The target was a DUF3912 domain-containing protein.

Target sequence: MLNFDITGQKAYVKDGPHRNQIGIIKRDSAENSAKYVIVIDGMDIDIELKDIVLIDVDVRQFHDWCEEQGYL

Starting nanobody (VHH), numbered sequentially: EVQLVESGGRLVRTGGSLRLSCAASGLTYDDYEMSWFRQAPGKEREVVADIDESGTDIWHADFVKGRFTISRDNAKNTVYLQMNSLKPEDTAVYYCARSFRLGPILFAHWGQGTQVTVSS

Here is the predicted structure of the unmutated complex.
Amino acid sequence: MLNFDITGQKAYVKDGPHRNQIGIIKRDSAENSAKYVIVIDGMDIDIELKDIVLIDVDVRQFHDWCEEQGYL
Amino acid sequence: EVQLVESGGRLVRTGGSLRLSCAASGLTYDDYEMSWFRQAPGKEREVVADIDESGTDIWHADFVKGRFTISRDNAKNTVYLQMNSLKPEDTAVYYCARSFRLGPILFAHWGQGTQVTVSS
């Protein structure tokens, strides 16, 4: 059984100095599990989930993950 | 249920022009952005331009500034990409995308893409 997670997925940033740059989502270095970064050109950039657009996800897996997280 | 249909891609010569269209149907959500992406063979997808619902927040990538212009016609539910001064490096499949929110997160829904080929 494969667990979907948004980490490892490609996304782009909606606004700010990195607007429309594409990177890979990963979790921040352990201090708060709710935090994410996007890796763009080898740099870890702090983000909030509301400020990114996922571009390379299976819609059904993503929907199921959202339900499991209680987002829906 | 949302359908995005790109059209207008074809073979053109360096220095030529094309206009791409992206017609959207099945829209039941009024808060969305439209974008153009491109992907050349063996390369990563990259954002070319985007435009918000109102047409007031417009962005173009530096590699196309002065050459490409995104626009939208909300009465027709269509977004356009006017491509001028085309170069061989613009050769790619061009995708129209619309972002949707699921919970706190946006994801992009893609069209099938339209091939643009720019010959020397």

Every structure and every effect on binding described here was computed by a predictive model rather than measured.

The first candidate, S35E+L106D, left predicted binding unchanged. In the binder's CDR1, S35 had only grazed target Y12, whereas glutamate lay against the ring and hydrogen-bonded to it. In CDR3, aspartate replaced leucine's packing against target K14 with a salt bridge, keeping the contact with target V53 and the backbone hydrogen bond to target L54. The new polar bonds may only have repaid the cost of taking two charges out of water. The starting design remained the baseline.

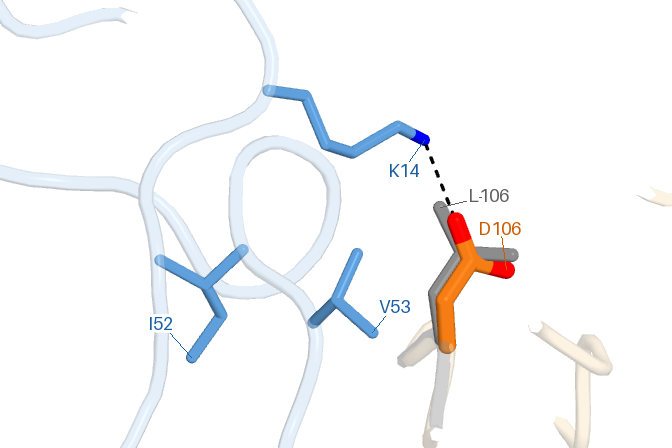
L106D beside target K14, I52 and V53, with the old side chain in gray, the new one in orange and target residues in blue. The close-ups each come from a single predicted structure, whose polar contacts are dashed; a bond that most other predictions lack is treated as absent in the text.

L106Y gave a predicted gain. Like leucine, tyrosine rested on target K14 and V53 and bonded through its backbone to target L54. Elsewhere, binder E33 acquired a hydrogen bond to target Y12, while binder R45 came near the similarly charged target K10. A broad ring may have covered the valine and the hydrocarbon part of K14 more fully, although the unchanged partners left the cause uncertain. This design became the baseline.

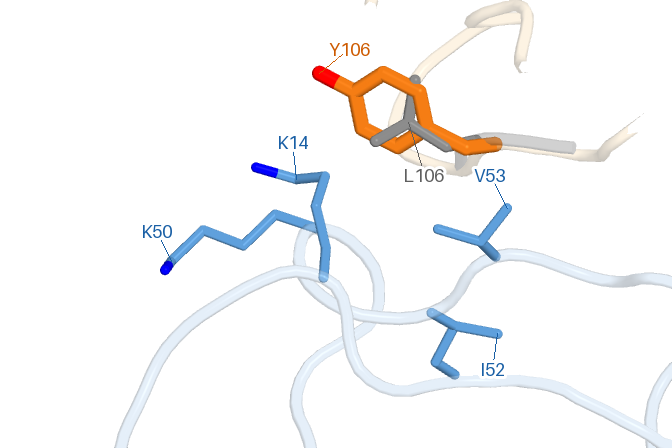
L106Y with target K14, K50, I52 and V53.

With D57Y+Y106S, predicted binding was greatly reduced. In the baseline, D57 in CDR2 formed a salt bridge with target R19, and binder Y106 covered target K14 and V53. The mutations removed both the charge and that ring, but the complex could not be modelled reliably, so the new contacts were unknown. This candidate alone could not show which mutation was responsible.

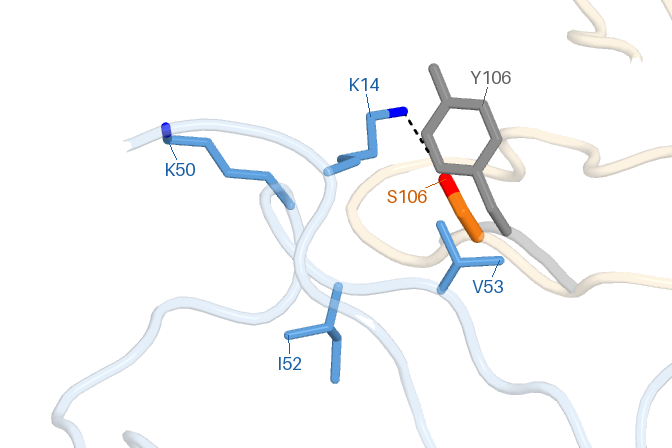
The Y106S mutation of this pair, with target K14, K50, I52 and V53.

Y29K, in CDR1, was predicted to be damaging. The tyrosine had leaned against target V59, whereas lysine found no lasting partner, and the hydrogen bond from binder E33 to target Y12 also disappeared. A flexible, charged side chain was probably a poor substitute for a ring beside a nonpolar valine. Y29 was retained.

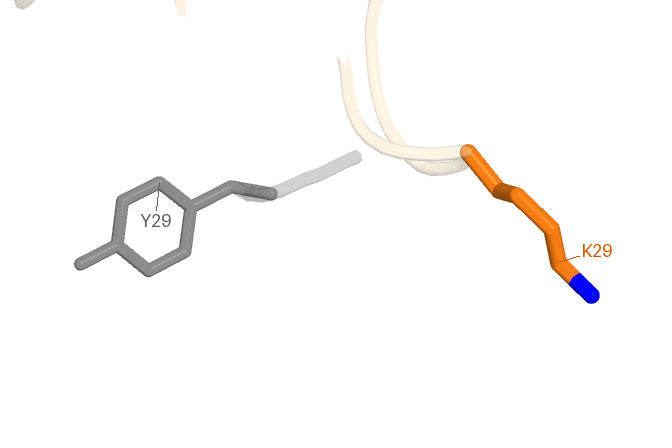
Y29K, with the old binder laid onto the new pose and no target residue close enough to draw.

A large predicted loss followed D50L+G103K. D50, in CDR2, had made a salt bridge with target R19 and a hydrogen bond to target N20. Leucine could make neither and settled against target Y12 instead. In CDR3, G103 had brushed target Y71 and L72, and lysine merely brushed Y71. The salt bridge between binder E44 and target K10 was lost too. Depriving the target's polar loop of an acidic partner was a plausible cause, though neither mutation was tested alone. Both were discarded.

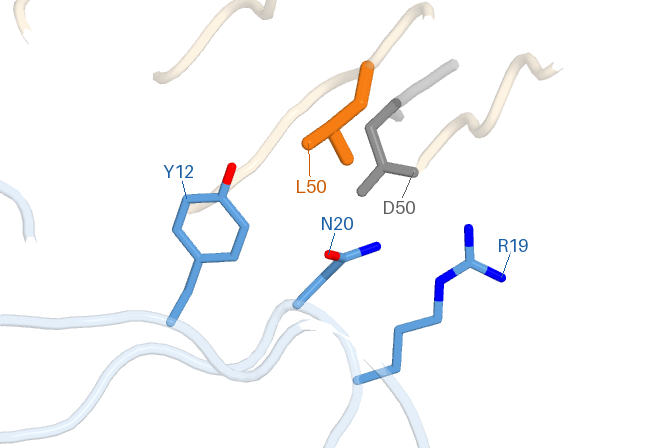
D50L with target Y12, R19 and N20.

The CDR3 mutation P104V was predicted to be tolerated, with no net benefit. Valine kept proline's contacts with target L49 and Y71 and added a backbone hydrogen bond with Y71, while binder W110 lost its bond to the backbone of target I55. Either small nonpolar residue seemed to suit the site, and the baseline kept proline.

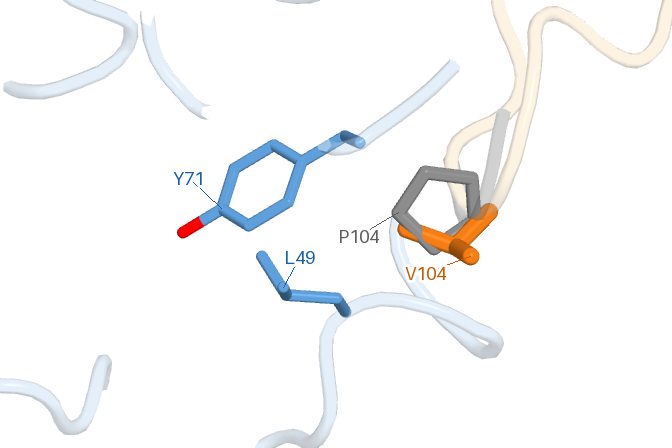
P104V next to target L49 and Y71.

Y106S on its own had a neutral predicted effect. Serine gave up the contact with target K14 but still touched target V53, and its backbone bonded to target I52 as well as L54. Binder E33 lost its hydrogen bond to target Y12. Backbone pairing, which needs no large side chain, may have sustained this stretch of CDR3. The result suggested that the earlier predicted loss with D57Y+Y106S arose from D57Y or from the combination. Y106 stayed in the baseline.

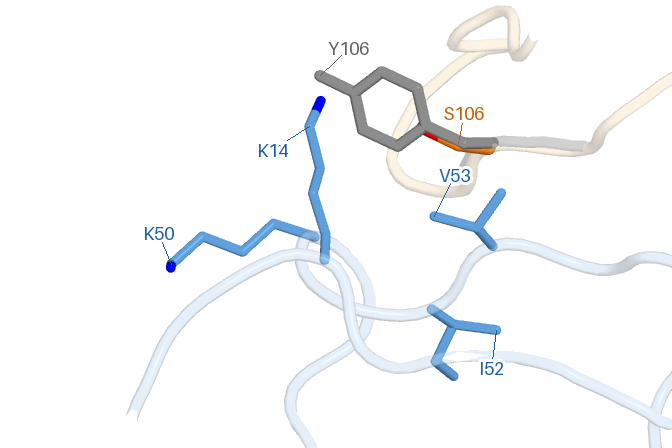
Y106S alongside target K14, K50, I52 and V53.

S35L+L102W produced neither a predicted gain nor a loss. Leucine at binder position 35 made fuller contact with target Y12 than serine had. In CDR3, L102 already nestled among target F62, H63, C66 and L72, and tryptophan kept these partners while also reaching target V59. Leucine may already have covered the useful part of that largely nonpolar patch, or the two mutations may have offset each other. Neither was adopted.

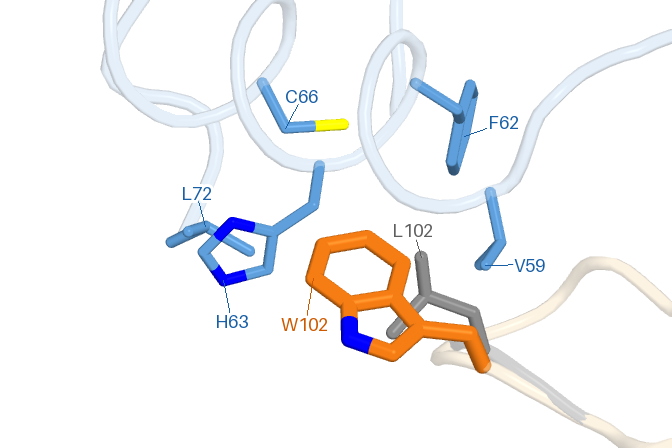
L102W among target V59, F62, H63, C66 and L72.

The predicted effect of A108W, in CDR3, was negative. Tryptophan preserved alanine's backbone hydrogen bond with target L54 and added packing against target Y12, V53 and I55. The surrounding interface shifted, however: other CDR3 residues picked up contacts, while binder E33 lost its bond to target Y12 and framework residue F37 parted from target I22. The bulky ring may have made room for itself at the expense of the overall fit, so alanine remained.

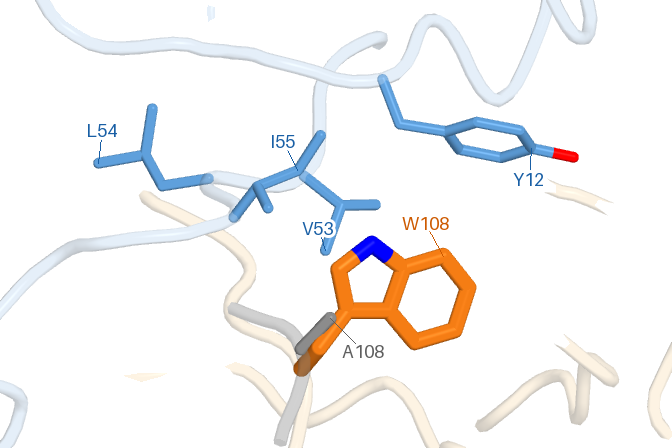
A108W with target Y12, V53, L54 and I55.

Predicted binding was unchanged by E33N. This CDR1 glutamate had hydrogen-bonded to target Y12, which the shorter, neutral asparagine scarcely reached. That bond apparently contributed little in this setting, and the baseline stood.

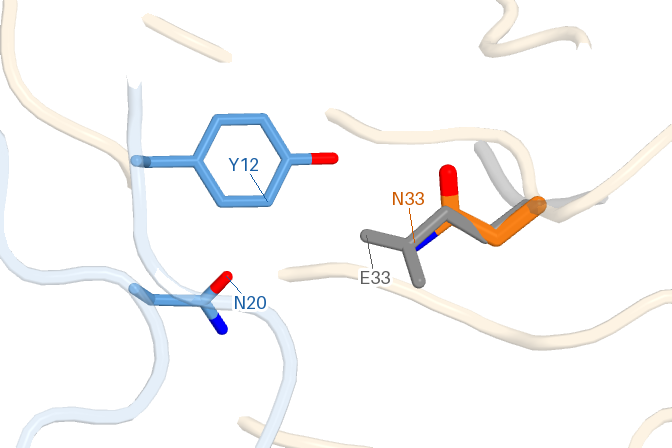
E33N near target Y12 and N20.

F100M, in CDR3, was predicted to be advantageous. Neither phenylalanine nor methionine made a persistent contact with the target, and binder E33 lost its hydrogen bond to target Y12, so the contacts did not explain the result. An indirect effect on the loop's shape was one possibility. F100M joined L106Y in the baseline.

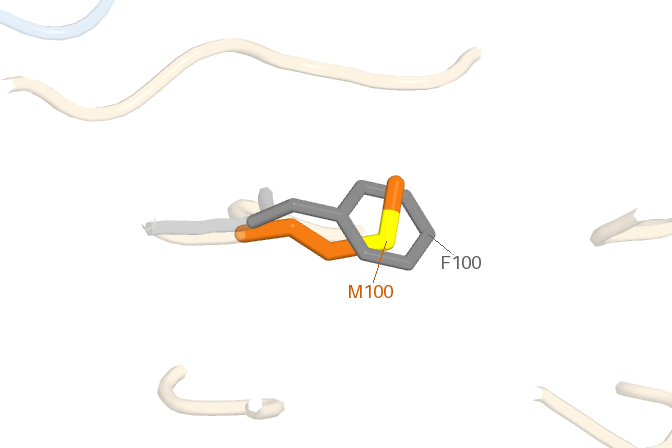
F100M, with no target residue near enough to be shown.

Y106W made no appreciable difference to predicted binding. In the new baseline, tyrosine lay against target K14, K50 and V53, with backbone hydrogen bonds to target I52 and L54. Tryptophan let go of K50 and I52 but held the rest, and binder S99 gained a hydrogen bond to target Y12. Either aromatic ring seemed able to cover this surface, and tyrosine was kept.

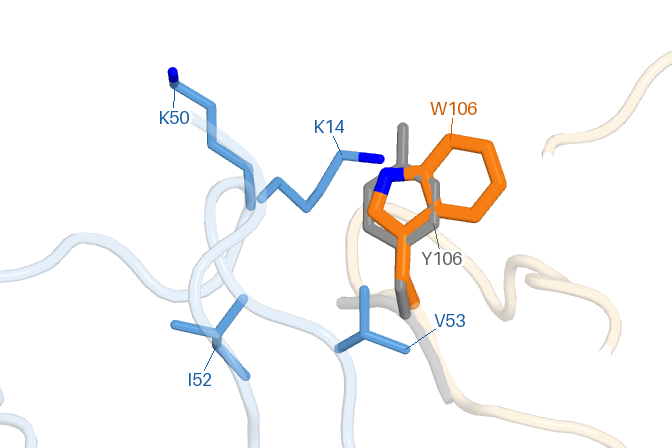
Y106W beside target K14, K50, I52 and V53.

E33Q+W59Y was predicted to be severely damaging. Binder E33 by now formed salt bridges with target K14 and R19, whereas uncharged glutamine only skimmed target Y12. In CDR2, W59 had rested against target R19 and N20, which the smaller tyrosine hardly reached. The salt bridge from binder D50 to target R19 also broke, as did the bond from binder W110 to the backbone of target I55. Losing both charge pairing and cover around R19 probably mattered, but the two mutations' shares could not be separated. Neither was carried forward.

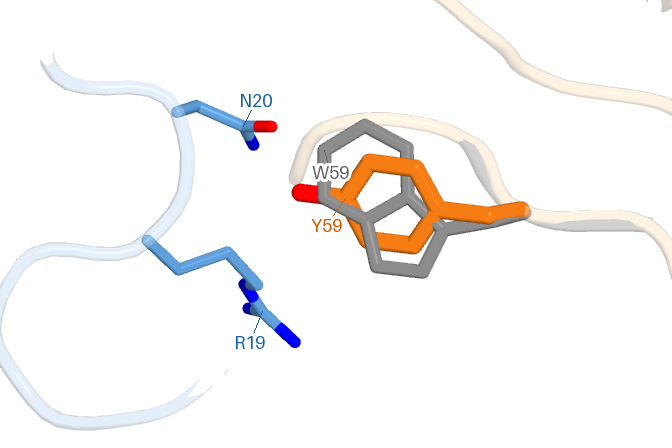
W59Y with target R19 and N20, the old binder laid onto the new pose.

Y106S, now tried in the baseline containing F100M, reduced predicted binding. Serine hydrogen-bonded to target K14 and kept its links to target V53 and L54, but lacked tyrosine's contact with target K50 and backbone bond to target I52. Binder R101 also approached the positive target K14, and binder R45 lost its salt bridge with target D56. Because the same mutation had been neutral earlier, the ring's value seemed to depend on the rest of the loop. The baseline did not change.

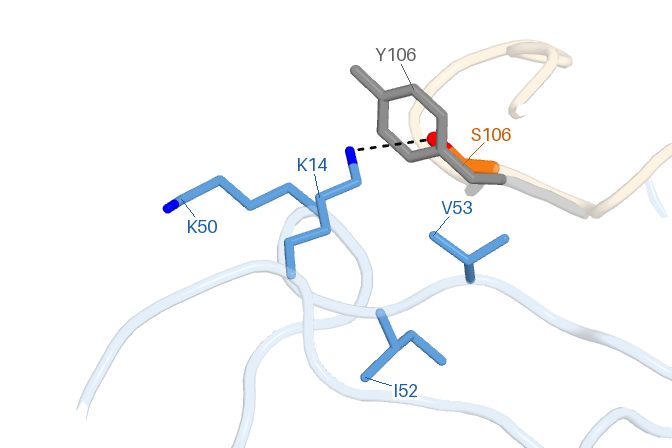
Y106S in the F100M background, with target K14, K50, I52 and V53.

L102Y brought a large predicted loss. Leucine had touched target F62, H63, C66 and L72, while tyrosine retained only F62 and L72. New contacts from binder S99 to target V53 and from binder A108 to target I55 did not compensate. Size alone was an unlikely cause, since tryptophan had been accommodated alongside S35L. Tyrosine's shape or its polar hydroxyl may instead have fitted poorly against the target helix, and the mutation was dropped.

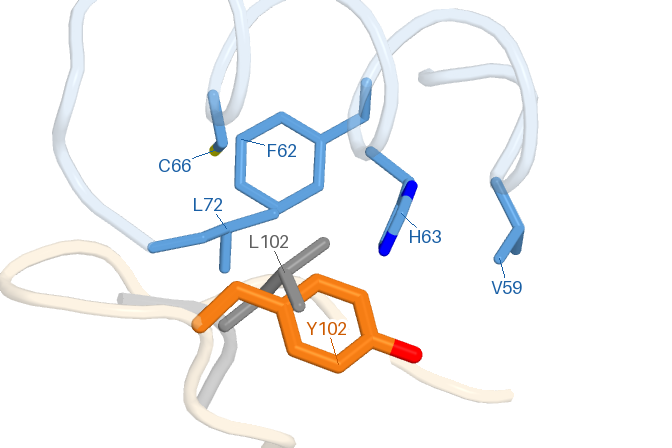
L102Y with target V59, F62, H63, C66 and L72.

At the same position, L102A had a negative predicted effect. Alanine still met target F62 and C66 but no longer reached H63 or L72, although binder I105 gained a contact with target F4 and binder A108 with target I55. A methyl group probably left too much of the patch uncovered. Both alanine and tyrosine had lost target H63, which leucine and tryptophan contacted. L102 stayed.

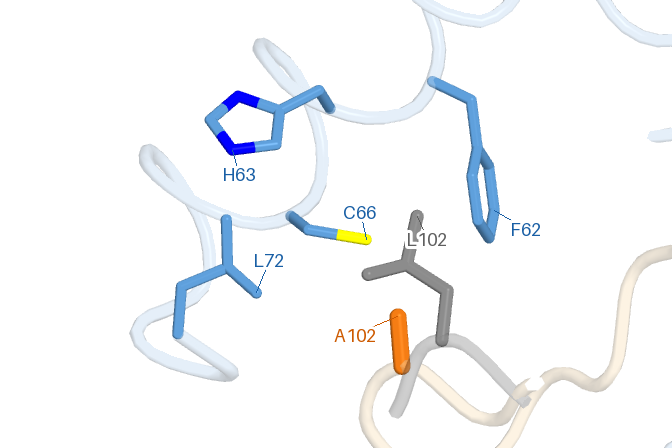
L102A with target F62, H63, C66 and L72.

W59Q sharply reduced predicted binding. Tryptophan had offered a wide, flat face to target R19 and N20, and with glutamine the model found no dependable arrangement from which to read new contacts. Together with the earlier candidate containing W59Y, this suggested that the large ring supported the target loop in a way a smaller, more polar side chain could not. The baseline retained W59.

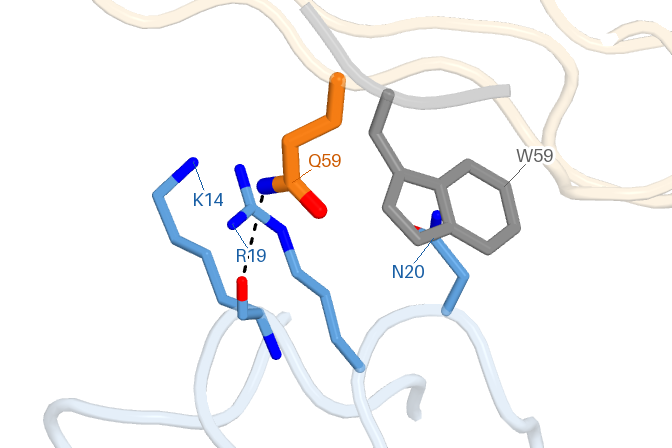
W59Q near target K14, R19 and N20.

The CDR3 pair I105L+F107R improved predicted binding. Like isoleucine, L105 sat among the hydrophobic target residues L49, I52, F62 and W65, but it exchanged target L54 for Y71. R107 also gave up target L54, kept phenylalanine's contacts with target V59 and F62, and reached target V57, hydrogen-bonding to its backbone. Arginine's long stem could plausibly supply nonpolar packing while its tip satisfied a backbone carbonyl. In addition, binder S99 met target V53, and binder P104 formed a backbone hydrogen bond with target K50. Neither mutation could be credited separately, and both entered the baseline.

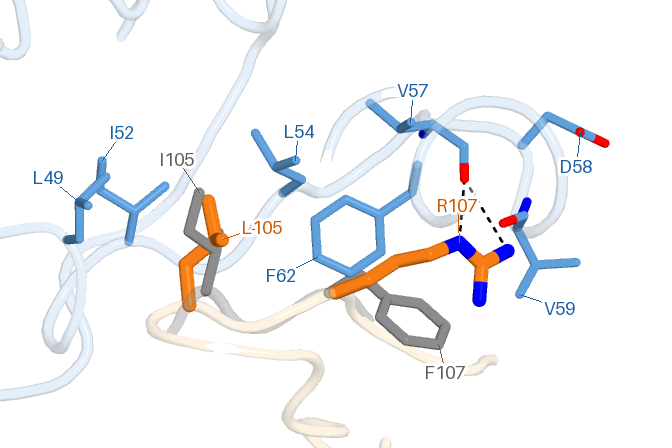
I105L+F107R with target L49, I52, L54, V57, D58, V59 and F62.

The best design overall carried F100M+I105L+L106Y+F107R. It showed a large predicted gain over the starting nanobody, and its interface was modelled with confidence.

Final sequence: EVQLVESGGRLVRTGGSLRLSCAASGLTYDDYEMSWFRQAPGKEREVVADIDESGTDIWHADFVKGRFTISRDNAKNTVYLQMNSLKPEDTAVYYCARSMRLGPLYRAHWGQGTQVTVSS

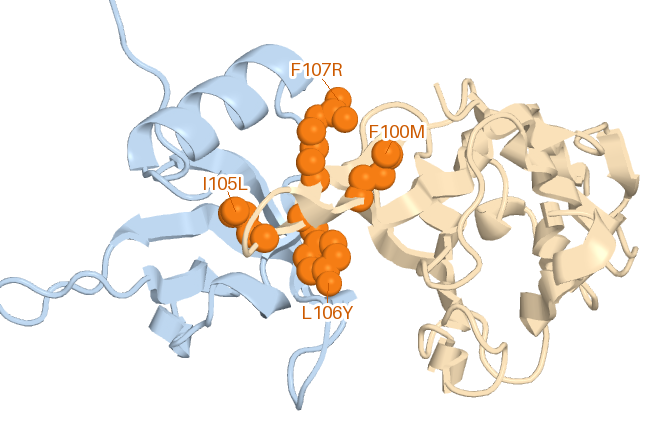
The whole final complex, with the target in pale blue, the binder in pale orange and side chains that differ from the start as orange spheres.

Taken together, the predictions favored a CDR3 that covered the target's hydrophobic surface around F62 and paired its backbone with target K50, I52 and L54. Leucine suited binder position 102, with tryptophan accepted in one pair, and either proline or valine served at 104. Leucine at 105 and arginine at 107 were favored as a combination. An aromatic ring at 106, over target K14 and V53, was the most dependable choice, and small alanine was preferred to tryptophan at 108. Methionine was favored over phenylalanine at 100 for no evident structural reason.

Around target K14, R19 and N20, the predictions favored acidic residues and a large ring: binder D50 and D57 paired with R19, W59 lay against R19 and N20, and E33 paired with K14, though it had been replaceable in an earlier baseline. Framework residues completed the modelled interface, with F37 on target Y12, E44 paired with target K10, V47 on target N20 and I22, and W110 on target I55.

The predictions argued against shrinking binder W59, placing alanine or tyrosine at 102, putting lysine at 29, crowding 108, or using serine at 106 once M100 was present. Removing the charge at 50 or 57 also looked risky, although that evidence came only from paired mutations. Extra contacts alone did not ensure a predicted gain, and a mutation tolerated in one baseline could be unfavorable in another.